Client: How does a nanobody grip a site made mostly of loops, where greasy side chains mingle with charges and exposed backbone? My target is a DUF192 domain-containing protein from Bacillales.

Target sequence: MPKLIRHQLQIKHANSFGKRLKGLLFYKEPITKEGLLIAPCNSVHMFFMRFPIDVVFLDQKNAVVKAIPNLKPWKMVAPVNGAYSALELPLGTIARNDIGEGDTIIL

Starting nanobody: QLQLVESGGGLVQAGGSMRLSCAASGSVSGYQMGWHRQAPGKQRELVAAIRGGEIYYDDSVKGRFTISRDNTKNTVYLQMNSLKVEDTAVYYCARSTSRSLADIYWGQGTQVTVSS

Predicted starting complex, target first:
């Protein structure tokens, strides 16, 4: 049965072109208590990122379409069918919250 | 509207060298510029990237490939030395404007074929 995921993270929304352009690129240390929701977005790249993150792709109802733990710097994720947004999370968040496909994220 | 045009590809013997050029119709300074490659039946992969003074190389090309740019000519280069058959691919120049792959500007690609 799909779960409703309640997290303790401060989620910032990248809902403008400038915010989507910058994302987490200026962070020098791994994020721990915050995340970034990028919308619209169905693919991401980690070029020039300084640390790995977890990435969760969501549909328009915030249901998980794909969960990618430990996405390392310099990697890419090709466009994900059905994804509307990408949620960038601290490393390990997927495992700690047992996030899986079909679960819904409270944002 | 940004256009990226690659040139310099072709056929080369293993162990040889080749220089690719990417002429941009707009500025390359201050942007994330990169070279990607796609071999038949494989996914496109990042080979090298440059942003400001920061440079990245994939482990498979470190020590053999050099990325550089000429901001006055709006051109990015990839010098490829000690070429191997596994370097055979279509090479694409890219300018990234966001974290999404959908917002990457791609060139049309230039074929590099390394023969043994």
């Amino acid at each position: 049965m799909p779960k409703l995921i309640r997290h303790q993270l401060q989620i910032k929304h990248a809902n403008s072109f400038g915010k989507r352009l910058k994302g987490l690129l200026f962070y020098k240390e791994p994020i721990t208590k915050e995340g970034l929701l990028i919308a619209p977005c169905n693919s991401v790249h980690m070029f020039f990122m300084r640390f790995p993150i977890d990435v969760v792709f969501l549909d328009q109802k915030n249901a998980v379409v794909k969960a990618i733990p430990n996405l390392k710097p310099w990697k890419m994720v090709a466009p994900v069918n059905g994804a509307y947004s990408a949620l960038e999370l601290p490393l390990g968040t997927i495992a700690r919250n047992d996030i899986g496909e079909g679960d819904t994220i409270i944002l | 509207q940004l256009q990226l045009v690659e040139s310099g590809g072709g056929l080369v013997q293993a162990g040889g060298s080749m220089r690719l050029s990417c002429a941009a119709s707009g500025s390359v300074s201050g942007y994330q510029m990169g070279w990607h490659r796609q071999a038949p039946g494989k996914q496109r992969e990042l080979v090298a990237a440059i942003r400001g003074g920061e440079i990245y190389y994939d482990d498979s090309v470190k020590g053999r490939f050099t990325i550089s740019r000429d901001n006055t000519k709006n051109t990015v280069y990839l010098q490829m030395n000690s070429l191997k058959v596994e370097d055979t691919a279509v090479y694409y120049c890219a300018r990234s404007t966001s974290r999404s792959l959908a917002d990457i500007y791609w060139g049309q690609g230039t074929q590099v074929t390394v023969s043994s």

Consultant: It has to cover nonpolar surface while satisfying the polar groups it buries. All structures and binding changes here are computed, not measured. Numbering is sequential along each chain, without an antibody scheme.

Client: Would A102H, in the binder's CDR3, disrupt binding?

Consultant: Yes, predicted binding weakens. A102 only grazes target S43, and the histidine variant cannot be placed reliably, so contacts don't explain the loss. Alanine stays.

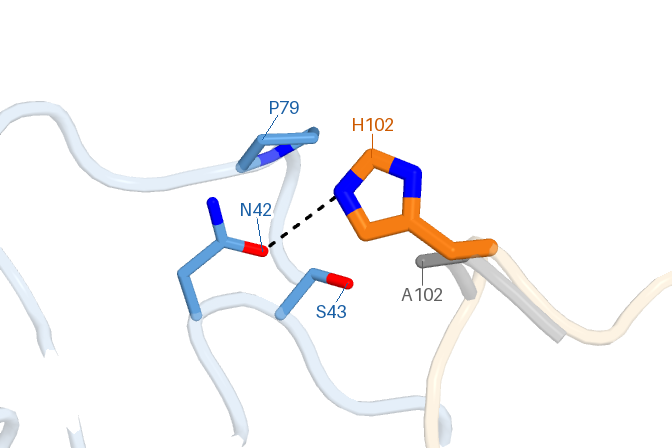
A102H near target N42, S43 and P79, with the old side chain gray, the new one orange and target residues blue. The close-ups each come from a single predicted structure, whose polar contacts are dashed; the text goes by what most predictions agree on, which may be fewer bonds.

Client: Does Q32A, in CDR1, bring stronger binding than the starting design's?

Consultant: No, binding is expected to weaken. Q32 rests against target F48, and alanine may be too short to replace it, though this variant's pose is also uncertain. Glutamine stays.

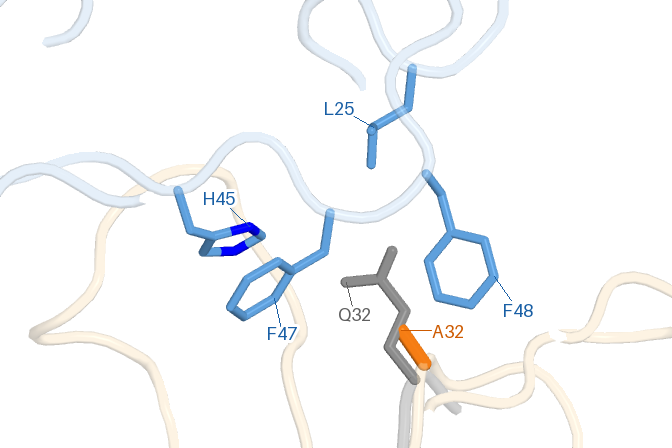
Q32A with target L25, H45, F47 and F48.

Client: How does L101M, in CDR3, change affinity?

Consultant: It raises predicted affinity and is carried forward. Methionine keeps leucine's backbone hydrogen bond to target S43 and its contacts with target S43, H45 and M76, while also reaching V44. The longer, unbranched chain probably fits this surface more closely.

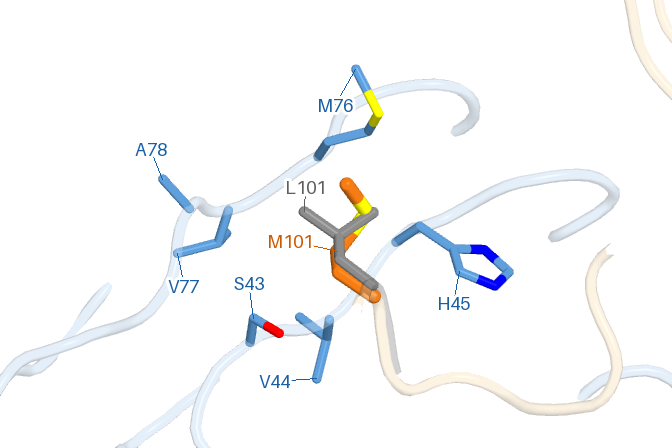
L101M with target S43, V44, H45 and M76.

Client: Does R99M, in the same loop, make this a weaker binder?

Consultant: No, a far stronger one in the predictions, so it is kept. Arginine's salt bridge to target E88 and backbone bond to target R20 go, but backbone pairing with target H45 survives, and methionine nestles against target G23, L24, L25, M49 and E88. This largely nonpolar pocket seems to prefer a neutral chain to a charge that is costly to strip of water. Elsewhere, binder R51 gains a hydrogen bond to target L25's backbone and contact with target F26, while binder L46 reaches target W74.

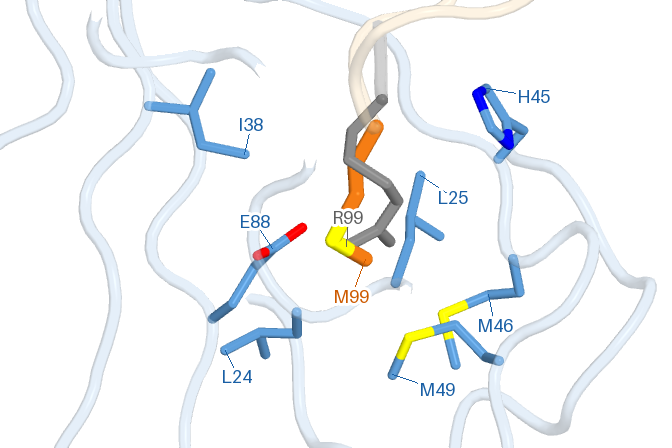
R99M with target L24, L25, H45, M49 and E88.

Client: Rate S100N, next door: helps, hurts, or neutral?

Consultant: It is predicted to help, and joins the best design so far. Serine only skims target C41, S43 and H45, whereas asparagine lies against C41 and hydrogen-bonds to target P40's backbone. The amide's extra reach apparently outweighs the links lost from binder T97 to target K22, and from binder S98 and D103 to target R20.

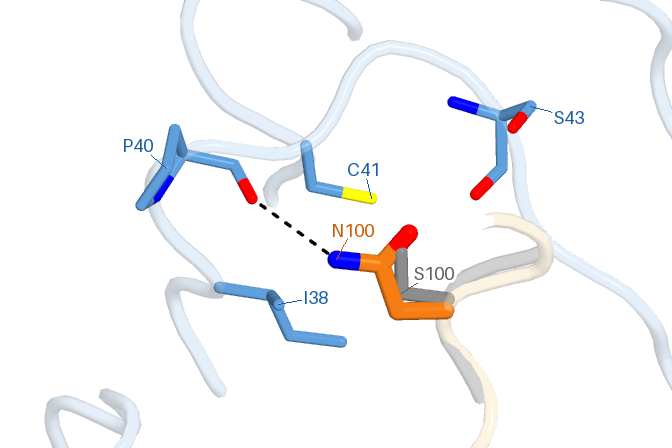
S100N with target P40, C41 and S43.

Client: Will the target be bound less tightly after M101N?

Consultant: Yes, far less tightly, as modelled. Asparagine leaves methionine's place by target S43, V44 and M76 to touch target L25 and bond with H45's backbone, while binder M99 loses target G23. The polar amide seems to pull the loop out of register. Methionine stays.

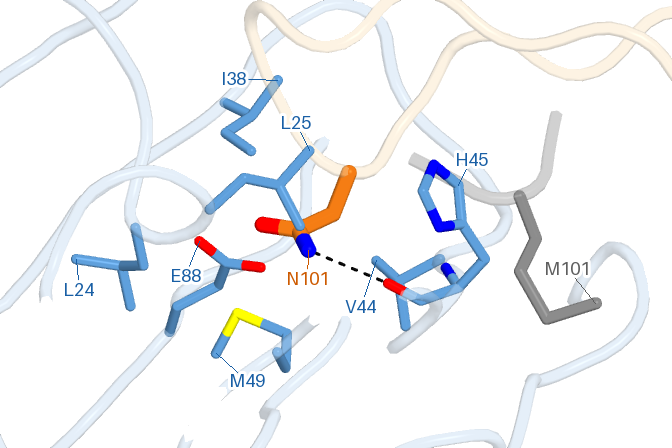
M101N with target L25, V44 and H45, the old binder overlaid on the new pose.

Client: Would M99V disrupt binding?

Consultant: Yes, the predicted disruption is severe. Backbone pairing with target H45 persists, but methionine's packing disappears, and binder R51 loses target L25 and F26. Valine is probably too short and branched to fill the pocket, so hydrophobicity alone seems insufficient. M99 stays.

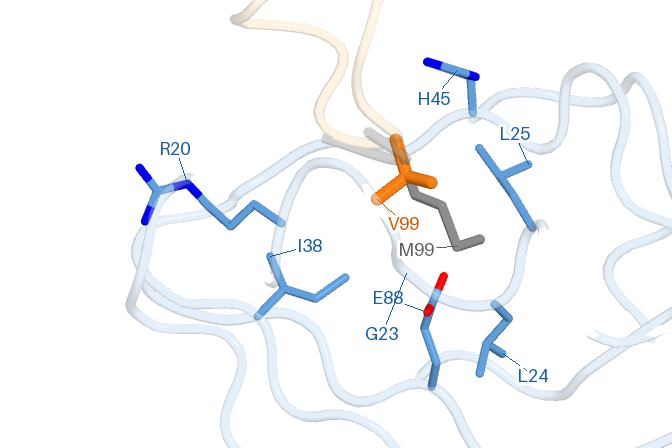
M99V with target G23, L24, L25 and H45.

Client: Does Y56M, in CDR2, give stronger binding than the best design so far?

Consultant: No, computed binding weakens sharply, so tyrosine stays. Methionine keeps the contact with target W74 and adds target F48, and binder D58 also reaches W74. Those gains don't explain the drop; perhaps a flat ring suits tryptophan better than a flexible chain does.

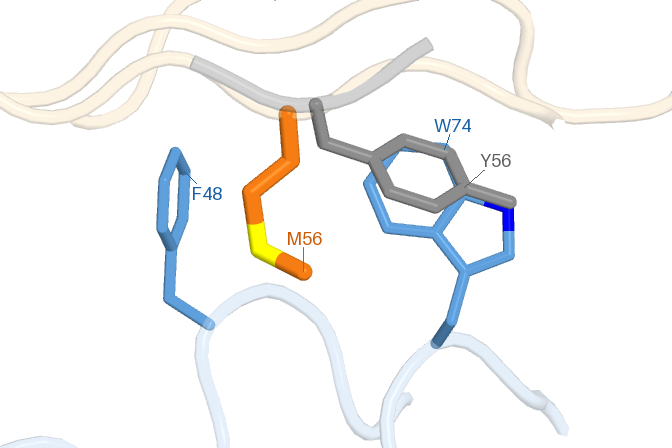
Y56M with target F48 and W74.

Client: How does M101S change affinity?

Consultant: It lowers predicted affinity and is dropped. Serine stays by target S43, hydrogen-bonding to it and to the backbone of target V44 and H45, but gives up packing against V44, H45 and M76. The added bonds apparently cannot repay the lost nonpolar contact.

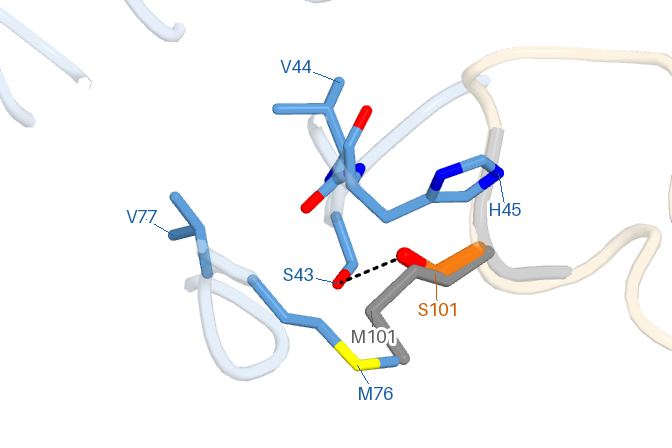
M101S with target S43, V44, H45 and M76.

Client: Does Y56W make this a weaker binder?

Consultant: No, modelled binding is about unchanged. Either ring leans on target W74, consistent with a preference for an aromatic face. With no clear gain, tyrosine stays.

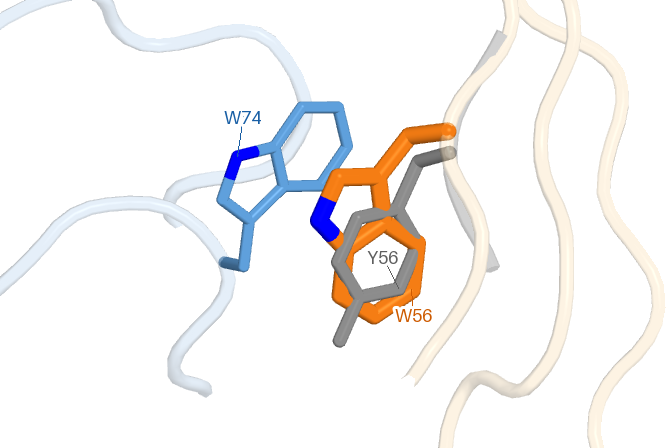
Y56W with target W74.

Client: How would you rate T97L, in CDR3: helpful, harmful, or neutral?

Consultant: Helpful in the predictions, and it is carried forward. Threonine only brushes target K22 and L25, while leucine settles against target L21 and K22, plausibly burying more nonpolar surface. Binder S98 also gains contact with L21, and binder D103 gains a hydrogen bond to target S16.

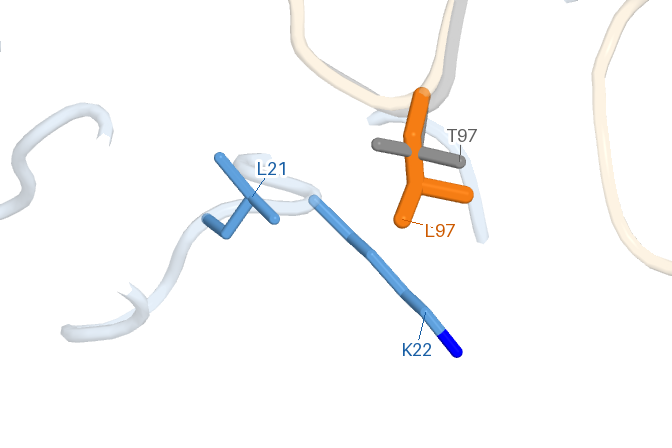
T97L with target L21 and K22.

Client: Will the target be bound less tightly after A102H on this updated design?

Consultant: Yes, looser binding is again predicted. Histidine now hydrogen-bonds to target N42, where alanine hardly meets target S43. That doesn't explain the loss, although the ring's bulk may be awkward here. Alanine stays.

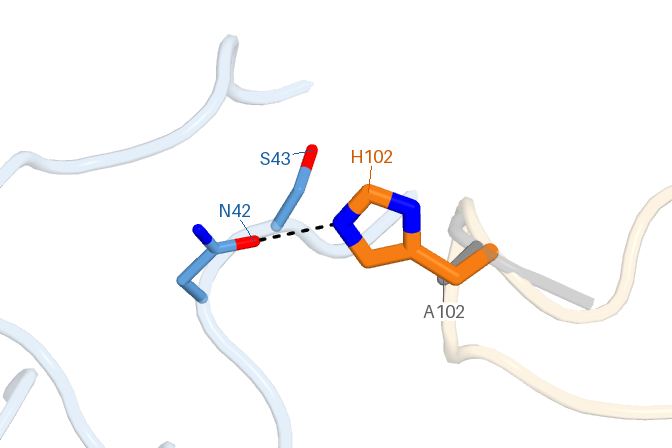
A102H with target N42 and S43.

Client: Would D103E, also in CDR3, disrupt binding?

Consultant: Yes, predicted binding falls steeply. Aspartate hydrogen-bonds to target S16, while glutamate finds no lasting partner. The charge is the same, so the extra methylene probably misplaces the carboxylate. Aspartate stays.

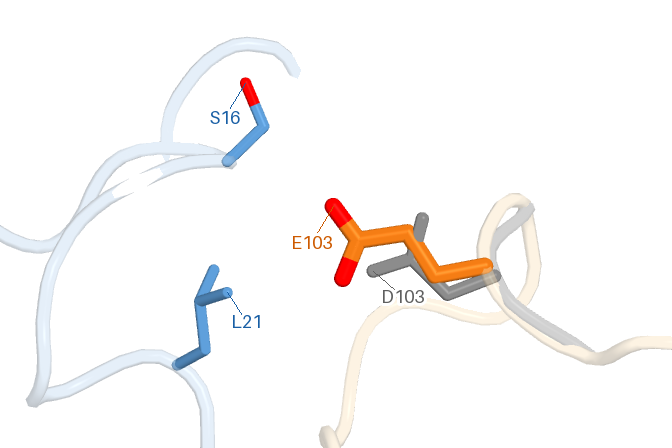
D103E with target S16 and L21.

Client: Does I104K, one position along, strengthen binding?

Consultant: No, it is expected to be far weaker, so isoleucine stays. Both side chains touch target H45, but binder L97 loses target L21 and binder D103 loses target S16. New links from binder Q32, S96 and N100 to target F47, H45 and I38, respectively, do not compensate. A flexible, charged chain may unsettle the loop.

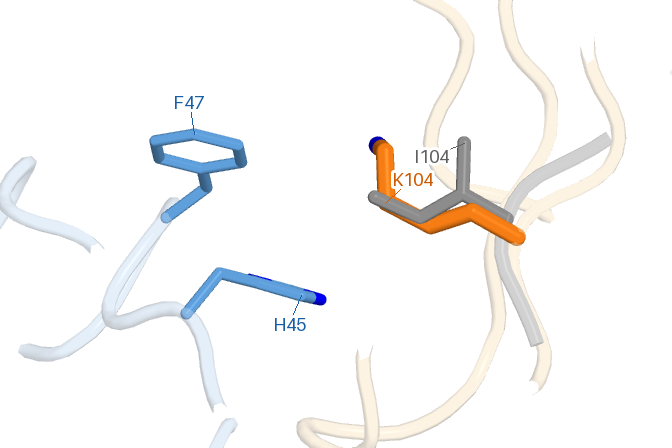
I104K with target H45 and F47.

Client: How does Q32L change affinity?

Consultant: It greatly lowers computed affinity. Leucine keeps target F48 and adds target F47, and binder S96 gains a hydrogen bond to target H45, so the contacts leave this unexplained. Since alanine also fares worse, glutamine's polar tip or shape may matter. It stays.

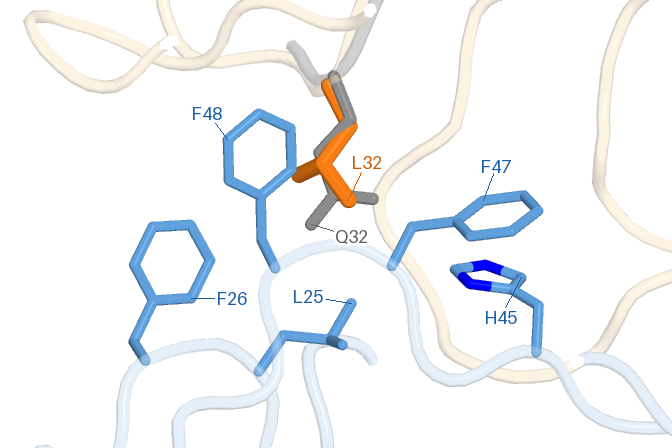
Q32L with target H45, F47 and F48.

Client: Does R51W, in CDR2, make this a weaker binder?

Consultant: Yes, weaker as modelled. Tryptophan removes a positive charge near target R50 and touches target L25 and F48, but forfeits arginine's hydrogen bond to L25's backbone and its contact with target F26. Binder D103 also loses target S16. Arginine's interactions seem worth the possible repulsion, and it stays.

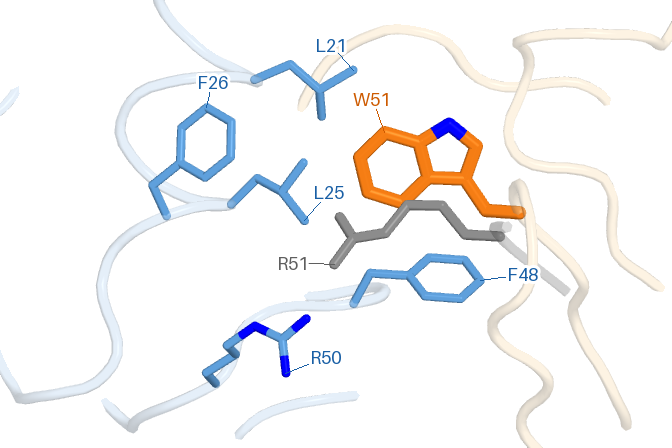
R51W with target L25, F26, F48 and R50.

Client: Rate Y56A: helps, hurts, or neutral?

Consultant: It hurts predicted binding badly and is dropped. Alanine still touches target W74, but presumably covers much less of it than a ring does. Binder L97 also trades target L21 for F26, and binder M99 loses target G23.

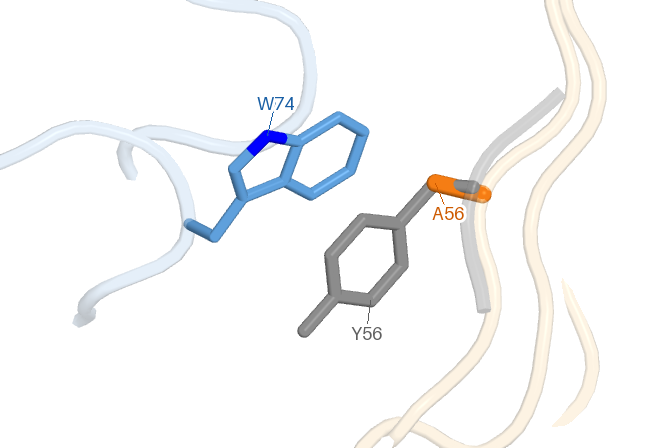
Y56A with target W74.

Client: Which design is best overall?

Consultant: The one carrying T97L+R99M+S100N+L101M, all in CDR3. It is predicted to bind far better than the start, with a confidently modelled interface.

Its sequence: QLQLVESGGGLVQAGGSMRLSCAASGSVSGYQMGWHRQAPGKQRELVAAIRGGEIYYDDSVKGRFTISRDNTKNTVYLQMNSLKVEDTAVYYCARSLSMNMADIYWGQGTQVTVSS

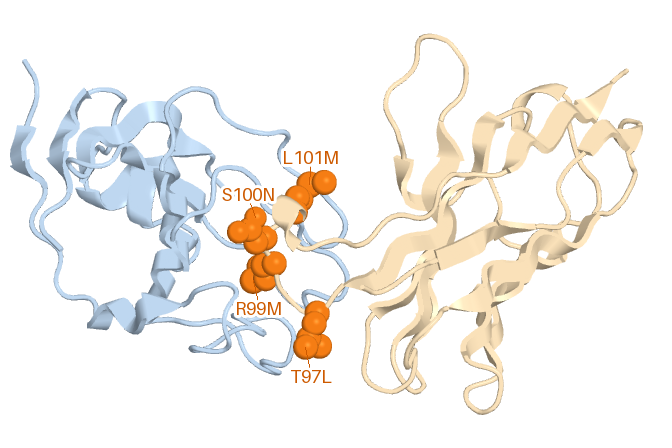
The final complex, with the target pale blue, the binder pale orange and the mutated side chains as orange spheres.

Client: So what does this target want from a binder?

Consultant: The predictions favor a CDR3 that pairs its backbone with target S43 and H45 and fills the surrounding surface with long nonpolar chains. That means methionine at binder 99 against target L24, L25 and M49, methionine at 101 against target V44 and M76, and leucine at 97 against target L21. Its polar groups need suitable reach: asparagine at 100 for target P40's backbone, and aspartate at 103 for target S16.

Outside that loop, they favor an aromatic ring at binder 56 against target W74, glutamine at 32 beside target F48, and arginine at 51 for target L25's backbone. They argue against arginine or valine at 99, small polar residues at 101, histidine at 102, glutamate at 103, lysine at 104 and losing the ring at 56. Added contacts alone are a poor guide, because several variants gain them and are still predicted to bind less well.